The binder covered a mostly helical surface of the target, a Pathogenicity locus protein or possibly one domain of it, where aliphatic and aromatic side chains lay among a few charged ones. Nothing was tested at the bench: all structures and effects on binding were computed.

Target sequence: MKDALLDLGYERVGDLRGADPEKMYADLCRQRKAAVDRCVLYVFRCAVYFASQTVHDPELLKWWRWKDKPAREASE

Starting nanobody sequence: QVQLVESGGALVQPGGSLRLSCAASGFGDLILLVRWYRQAPGKEREWVAGMIIFIGLTSYEDSVKGRFTISRDDARNTVYLQMNSLKPEDTAVYYCNVLAVSSYWGQGTQVTVSS

Predicted structure:
Amino acid sequence: MKDALLDLGYERVGDLRGADPEKMYADLCRQRKAAVDRCVLYVFRCAVYFASQTVHDPELLKWWRWKDKPAREASE
Amino acid sequence: QVQLVESGGALVQPGGSLRLSCAASGFGDLILLVRWYRQAPGKEREWVAGMIIFIGLTSYEDSVKGRFTISRDDARNTVYLQMNSLKPEDTAVYYCNVLAVSSYWGQGTQVTVSS
């Protein structure tokens, strides 16, 4: 189930640290040559936040909160 | 072909437990998020629980926190919803939703909590 990110070059959670969710989404759209559900971008933002912080705001662990928030804005 | 099959819905008494299953096939390695929704008669479908598969992060709607648990079995490509301390207001059709590059829905499984 976790192999979807392997096509983007991520093998484990730690590989997401410092990643750019906007670029990840754009790269996925390019690889699939098709429209990708925008919720995928929100999941990427949430996942990068999760991997990049040691302490988390519980509200920011909710993928739907990332509709309007880039990962950079949510932490540093 | 992509296929989602829910199972485990039943009639149970208040305070009882059920485990729902969502078996996914044809997705390969594209699954990013698995969600459970429910819809009671005459109501809108509402989100219940979710898991971001790659990081294993779970989330729950407030009314089910502490009673419902989402889990996975990667070998069987299956996600579970363990429902404990069931209440009449949990009565609904429960739907599995998978987010890959698109969103896919199962057919639903009926849960009825009644005396």

Residues were numbered sequentially along each chain, not by an antibody scheme. Each variant was made from and compared with the reference, the best design up to that point.

## Variant 1

With p.Ile55Tyr in CDR2 and p.Ala100Lys in CDR3, binding was expected to fall far below that of the starting design. Binder Ile55 had rested against target Val13, Ala47 and Phe50, while binder Ala100 only grazed target Val40. The variant could not be placed reliably on the target. Tyrosine may have been too large for that nonpolar site, but the added lysine could also have been responsible.

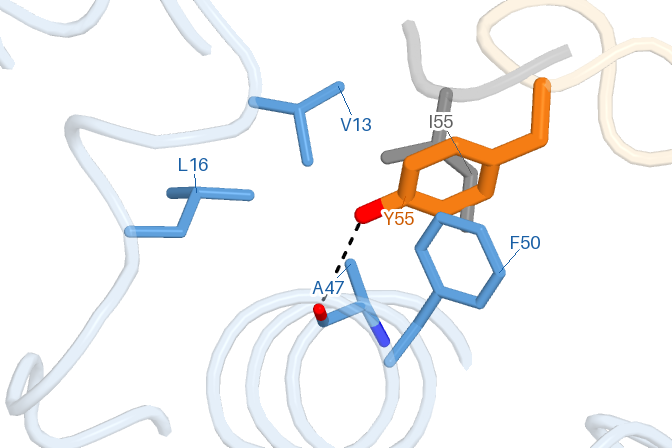
The p.Ile55Tyr replacement, with the old side chain gray, the new one orange, and target Val13, Leu16, Ala47 and Phe50 blue. Throughout, dashed lines are the polar contacts of just the one model drawn; a bond that most other predictions lack is treated as absent in the text.

## Variant 2

In the variant with p.Arg35Leu in CDR1 and p.Leu57Trp in CDR2, the predicted interaction was greatly weakened. Binder Arg35 had lain against target Trp63, and binder Leu57 against target Phe50 and Leu61. No dependable complex emerged. Both new side chains were hydrophobic, which suggested that reach and shape also mattered beside these aromatic rings.

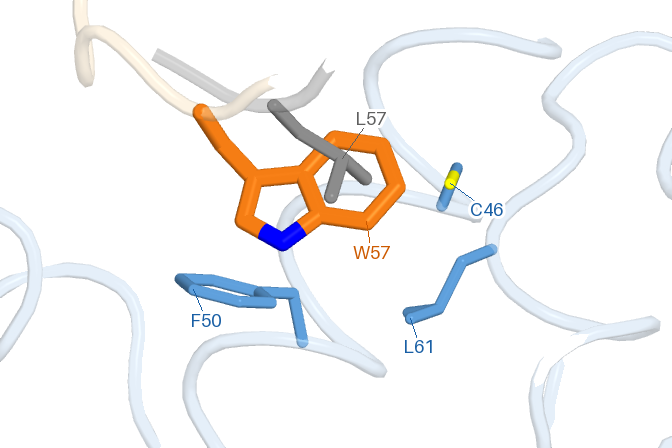
The p.Leu57Trp replacement beside target Cys46, Phe50 and Leu61.

## Variant 3

The variant combining p.Asp29Phe and p.Leu30Gln in CDR1 with p.Ile55Glu and, in CDR3, p.Val101Ile was predicted to bind far less tightly than the reference. Binder Asp29 had sat near the like charges of target Asp3 and Asp7, binder Leu30 had made only glancing contact, and binder Val101 had met target Arg32 and Val36. The new arrangement was uncertain. Any relief of repulsion may have been outweighed by bringing glutamate to the nonpolar site around target Ala47.

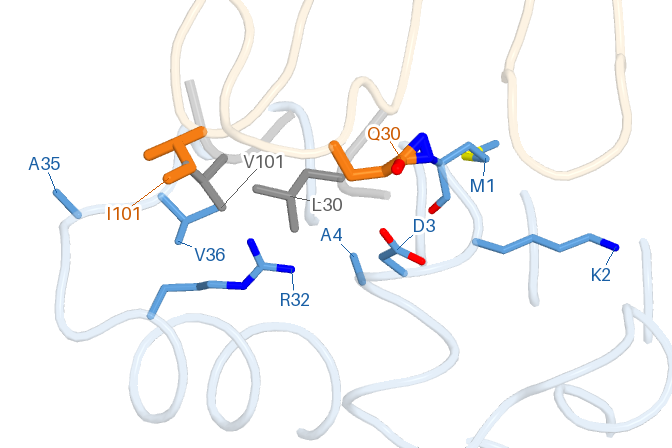
The p.Val101Ile and p.Leu30Gln replacements, with target Asp3, Ala4, Arg32 and Val36.

## Variant 4

Once p.Ile53Val and p.Phe54His were made in CDR2, binding was expected to decrease sharply. Binder position 53 lost its hold on target Met1. Binder Phe54 had touched a broad patch including target Leu5, Tyr10, Val13 and Leu16, whereas histidine reached only target Leu5 and Leu6. The smaller, more polar ring probably covered this surface less well, though its effect was not isolated.

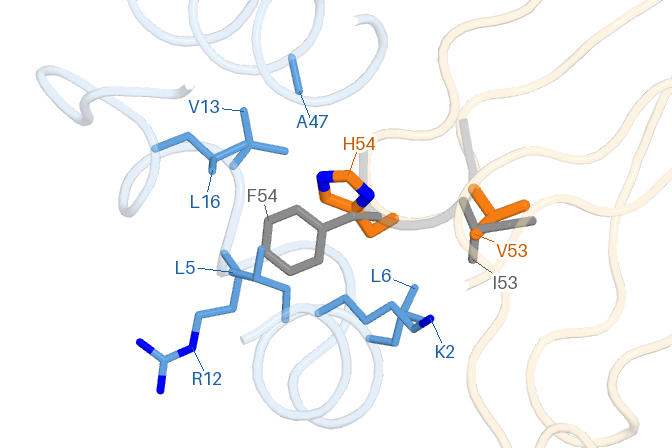
The p.Phe54His and p.Ile53Val replacements, with target Leu5, Leu6, Val13 and Leu16.

## Variant 5

With p.Leu32Gly, p.Arg35Lys, p.Leu57Phe and p.Val101Ile, spread over all three CDRs, the modelled interaction was much weaker. Binder Leu32 in CDR1 had nestled among target Ala4, Val40 and Phe44. Glycine has no side chain to fill that space and can loosen a loop. This was a plausible cause, but without a trustworthy binding geometry the three milder replacements could not be cleared.

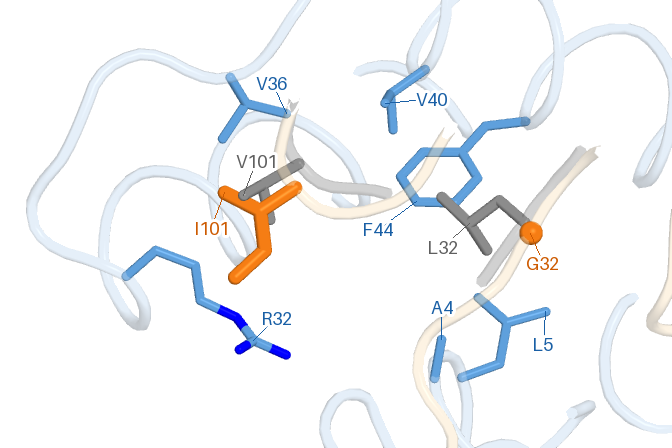
The p.Val101Ile and p.Leu32Gly replacements overlaid on the reference pose, with target Ala4, Arg32, Val36, Val40 and Phe44.

## Variant 6

The variant carrying p.Gly28Thr, p.Phe54Leu, p.Ala100Ser and p.Val101Leu was predicted to bind more tightly, and it became the reference. Binder Leu54 kept target Leu5 and Leu16, gave up the phenylalanine's other partners, and gained target Ala4, Leu8 and Phe44. Binder Leu101 extended to target Leu28 while retaining target Arg32, Val36 and a backbone hydrogen bond with target Asp37.

Binder Thr28 in CDR1 and Ser100 merely brushed the target. Elsewhere, binder Leu30 gained target Leu8, while binder Ile52 and Ser59 eased away from target Val43 and Trp64, respectively. A better nonpolar fit of the two leucines seemed the likeliest explanation, although neither was tried alone.

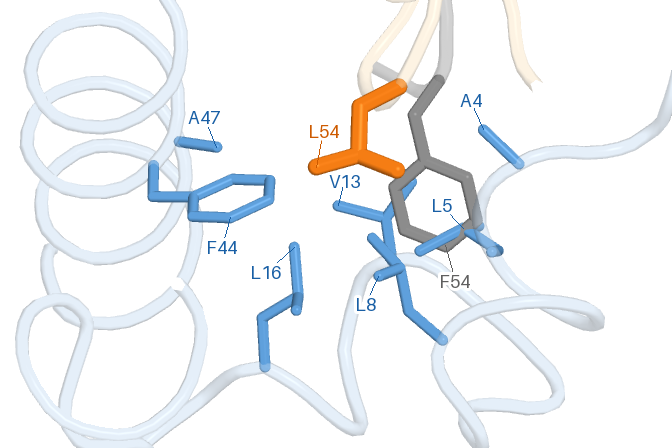
The p.Phe54Leu replacement among target Ala4, Leu5, Leu8, Leu16 and Phe44.

## Variant 7

After p.Asp29Trp, p.Ile31Met and p.Arg35Met in CDR1, together with p.Ile53Met, binding was expected to decrease. In the new reference, binder Asp29 formed a salt bridge with target Arg32. Tryptophan lay against target Leu28 and Arg32 but could not pair with the charge. The methionines met target Met1 or Trp63, much as their predecessors had. Losing the salt bridge may have contributed, as may the separation of binder Leu30 from target Leu8 and binder Leu54 from target Phe44.

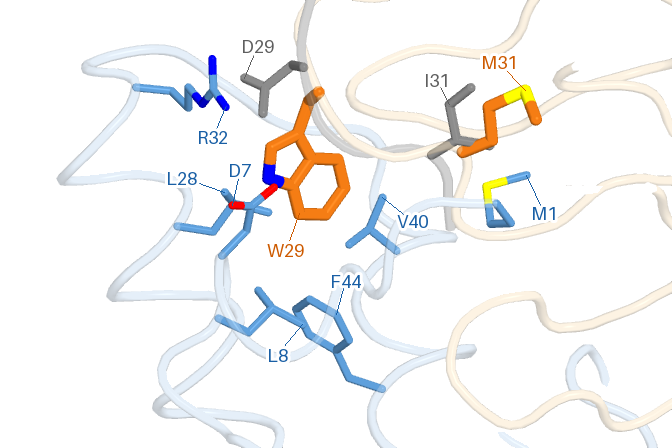
The p.Asp29Trp and p.Ile31Met replacements, with target Met1, Asp7, Leu28 and Arg32.

## Variant 8

In the variant with p.Leu30Pro, p.Leu54Val, p.Ile55Val and p.Gly56Asp, the computed interaction was greatly weakened. Binder Val54 retained only target Leu5 from the leucine's patch, suggesting that it was too short. Binder Val55 kept the isoleucine's partners, and binder Asp56 in CDR2 made no lasting contact. Binder Pro30 touched target Asp3 and Ala4, where leucine had touched target Ala4, Asp7 and Leu8. The separate effects remained unknown.

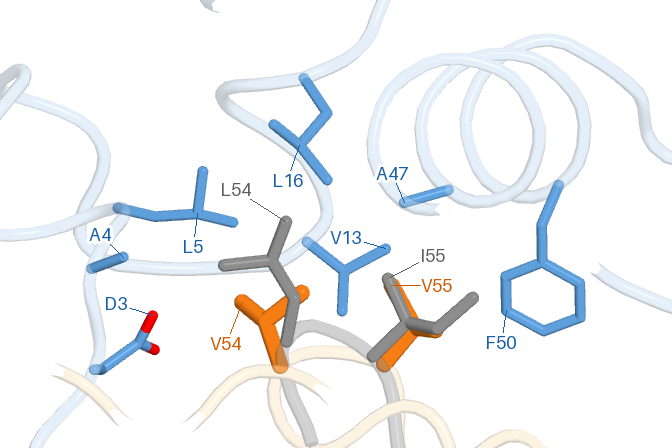
The p.Leu54Val and p.Ile55Val replacements, with target Leu5, Val13, Ala47 and Phe50.

## Variant 9

The p.Ile55Val and p.Leu101Val variant was predicted to bind less tightly than the reference. Binder Val55 still met target Val13, Ala47 and Phe50. Binder Val101 preserved the backbone hydrogen bond but no longer reached target Leu28. That loss pointed to the value of leucine's extra length, although both replacements removed nonpolar surface.

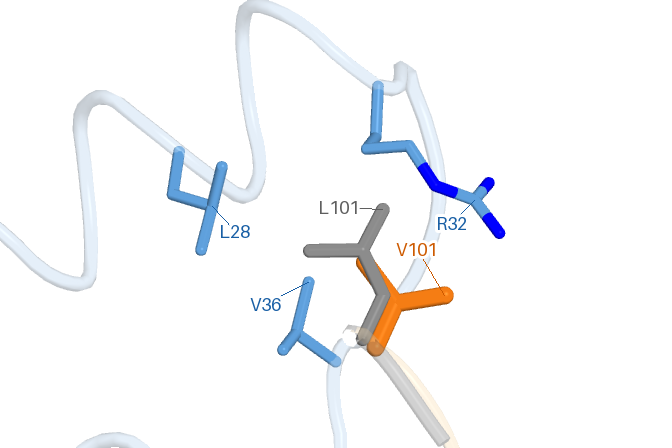
The p.Leu101Val replacement beside target Leu28, Arg32 and Val36.

## Variant 10

With p.Leu54Ile and, in CDR3, p.Ser103Leu, binding was expected to drop steeply. Binder Leu54 had fitted among target Leu5, Leu8 and Phe44, while binder Ser103 skimmed target Asp37. No convincing placement was found. Isoleucine branches closer to the backbone than leucine and may have fitted poorly, or the new leucine may have been unsuitable beside an acidic residue.

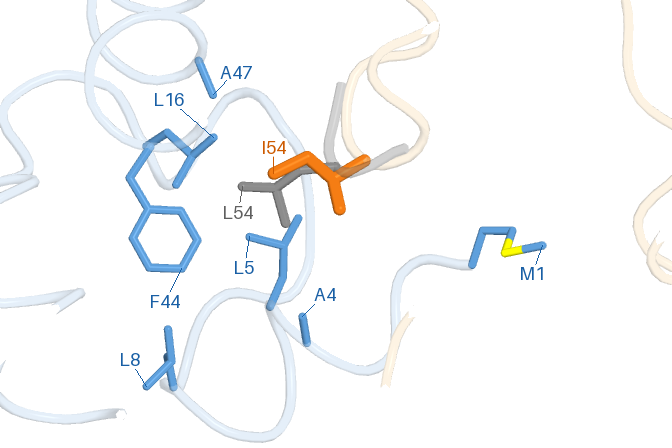
The p.Leu54Ile replacement among target Leu5, Leu8, Leu16 and Phe44.

## Variant 11

In the p.Leu30Thr and p.Ile52Glu variant, the predicted interaction was severely weakened. Binder Leu30 had covered target Ala4, Asp7 and Leu8, and binder Ile52 in CDR2 had touched target Cys46. New contacts could not be assigned. Burying a carboxylate without a partner is costly, so glutamate was a reasonable suspect, though threonine also offered less nonpolar surface.

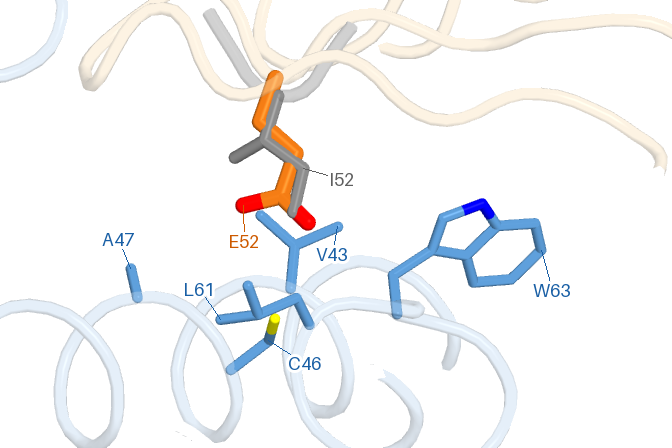
The p.Ile52Glu replacement overlaid on the reference pose, with target Val43, Cys46 and Trp63.

## Variant 12

The variant with p.Leu30Pro and, in CDR3, p.Ser102Arg was predicted to bind more tightly, and both replacements were carried into a new reference. Binder Pro30 kept target Ala4 and Asp7 but not Leu8. Binder Ile52 gained target Trp63, while binder Leu54 lost target Leu16. Binder Asp29 moved clear of target Asp7 and kept its salt bridge to target Arg32 despite looser packing.

These contacts did not clearly explain the gain. Proline may have stiffened CDR1, with any benefit masked in variant 8. Alternatively, binder Arg102 may have complemented the charge of target Asp37, although, like serine, it hardly made contact.

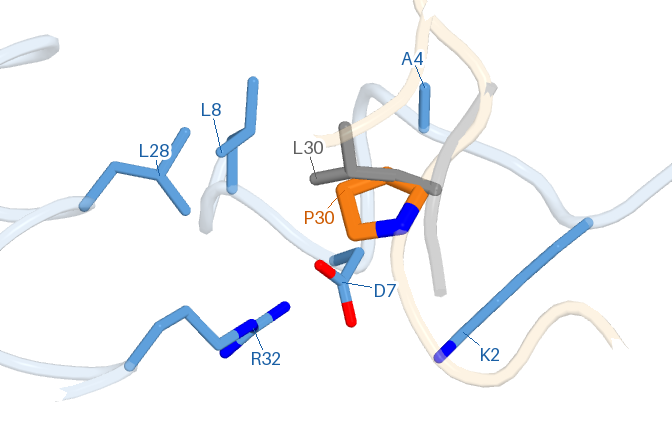
The p.Leu30Pro replacement beside target Ala4, Asp7 and Leu8.

## Variant 13

Once p.Leu32Arg, p.Gly50Asp, p.Leu99Tyr and p.Leu101Phe were introduced, binding was expected to decrease greatly. Binder Leu32 had lain against target Val40 and Phe44, and binder Leu99 in CDR3 against target Asp37, Cys39 and Val40. Binder Gly50 in CDR2 had no regular partner. The variant's position was unresolved, but a charge on a nonpolar patch and two bulkier rings in CDR3 could each have disturbed the fit.

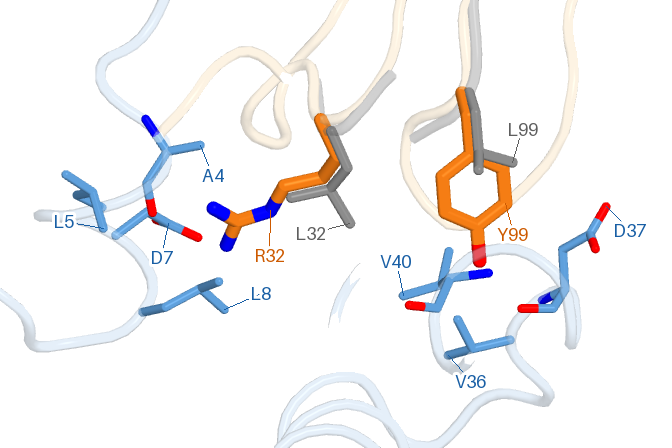
The p.Leu32Arg and p.Leu99Tyr replacements overlaid on the reference pose, with target Ala4, Leu8, Asp37 and Val40.

## Variant 14

With p.Ser100Gly and p.Arg102Tyr, the modelled interaction was greatly weakened. Binder Ser100 and Arg102 had only grazed target Val40 and Asp37, respectively, and no reliable complex was obtained, so contacts did not explain the result. A more flexible CDR3 or the loss of positive charge might have contributed.

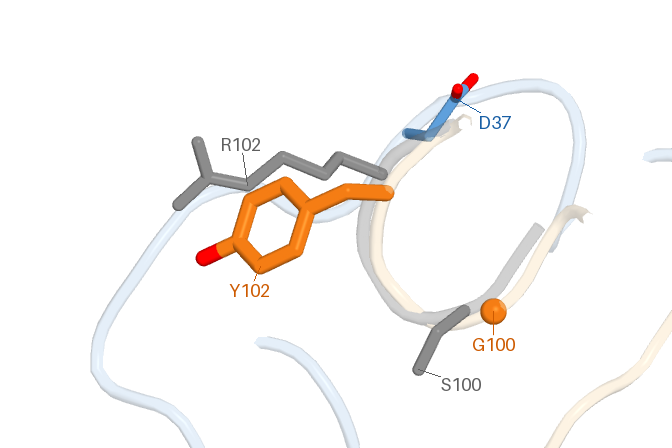
The p.Ser100Gly and p.Arg102Tyr replacements near target Asp37.

## Variant 15

The variant bearing p.Asp29Lys, p.Ile31Leu, p.Gly50Ala and p.Leu101Gly was predicted to bind far less tightly. Its geometry was uncertain, but lysine put a positive charge where the binder had paired with target Arg32, and glycine removed the side chain covering target Leu28, Arg32 and Val36. Both seemed more disruptive than the conservative changes at binder positions 31 and 50.

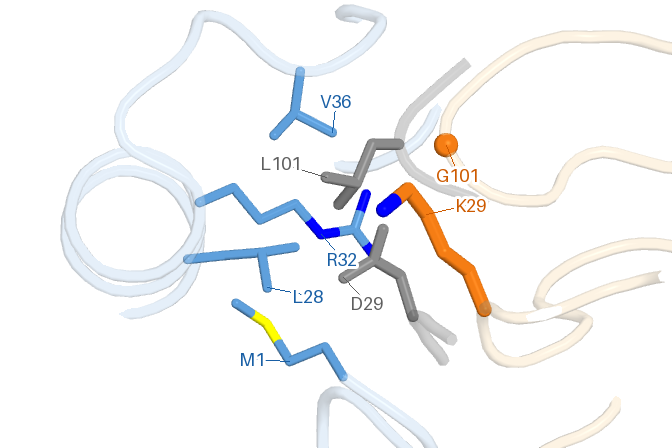
The p.Leu101Gly and p.Asp29Lys replacements, with target Leu28, Arg32 and Val36.

## Variant 16

With p.Ile55Val and p.Ser59Phe in CDR2, binding was expected to stay about level with the reference, which was retained. Binder Val55 again kept the isoleucine's partners. Binder Phe59 spread over target Leu61, Lys62, Trp63 and Trp64, where serine had only brushed the last of these. However, binder framework residue Trp47 lost target Trp64, so gains and losses may have cancelled.

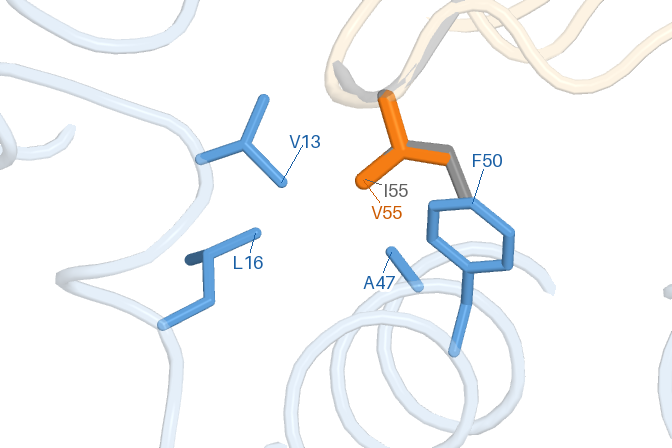
The p.Ile55Val replacement among target Val13, Leu16, Ala47 and Phe50.

## Variant 17

In the p.Asp29Thr and p.Ile31Tyr variant, the computed interaction was much weaker. Binder Thr29 scarcely reached target Arg32 and formed no salt bridge, while binder Tyr31 stayed against target Met1 as isoleucine had. The missing charge pair was a plausible cause, though tyrosine's bulk could not be excluded. Added contacts from binder Val34 to target Met1 and binder Leu54 to target Leu16 apparently did not compensate.

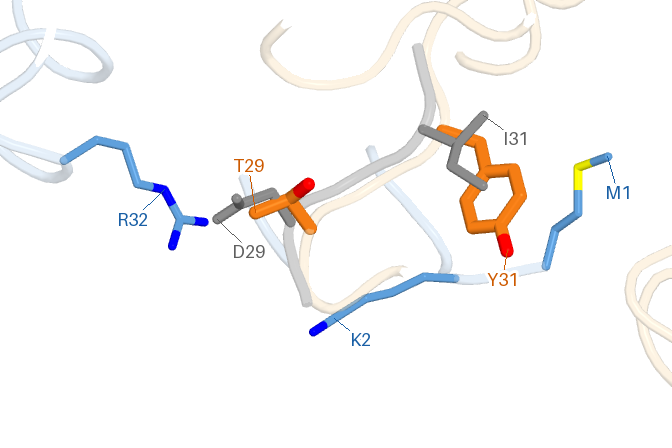
The p.Ile31Tyr and p.Asp29Thr replacements, with target Met1, Lys2 and Arg32.

## What the predictions favored

The best design was variant 12, predicted to bind far better than the start. It carried p.Gly28Thr, p.Leu30Pro, p.Phe54Leu, p.Ala100Ser, p.Val101Leu and p.Ser102Arg.

Final sequence: QVQLVESGGALVQPGGSLRLSCAASGFTDPILLVRWYRQAPGKEREWVAGMIILIGLTSYEDSVKGRFTISRDDARNTVYLQMNSLKPEDTAVYYCNVLSLRSYWGQGTQVTVSS

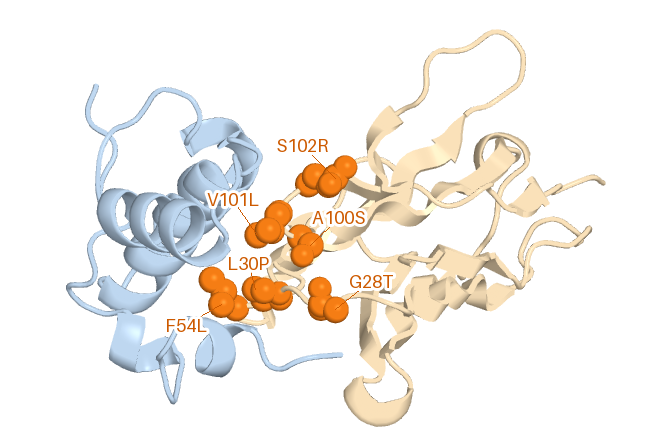
The whole final complex, with the target pale blue, the binder pale orange, and side chains that differ from the start as orange spheres.

The predictions favored medium-sized aliphatic side chains across the interface, although replacements always came in groups and each preference was therefore an inference. Leucine suited binder position 54, against target Ala4, Leu5, Leu8 and Phe44, and binder position 101, where it reached target Leu28 beside the backbone hydrogen bond to target Asp37. Binder Leu32, Leu33, Ile52, Ile55, Leu57 and Leu99 supplied much of the remaining nonpolar contact, with valine tolerated at 55 in one combination. Around them, the favored binder had Asp29 paired with target Arg32, Arg35 against target Trp63, and Pro30 together with Arg102.

The predictions disfavored variants that put charges at binder positions 32, 52 or 55, aromatic rings at 55, 57, 99 or 101, or glycine at 32, 100 or 101. They likewise went against histidine, valine or isoleucine at binder position 54, and against giving up the aspartate at 29.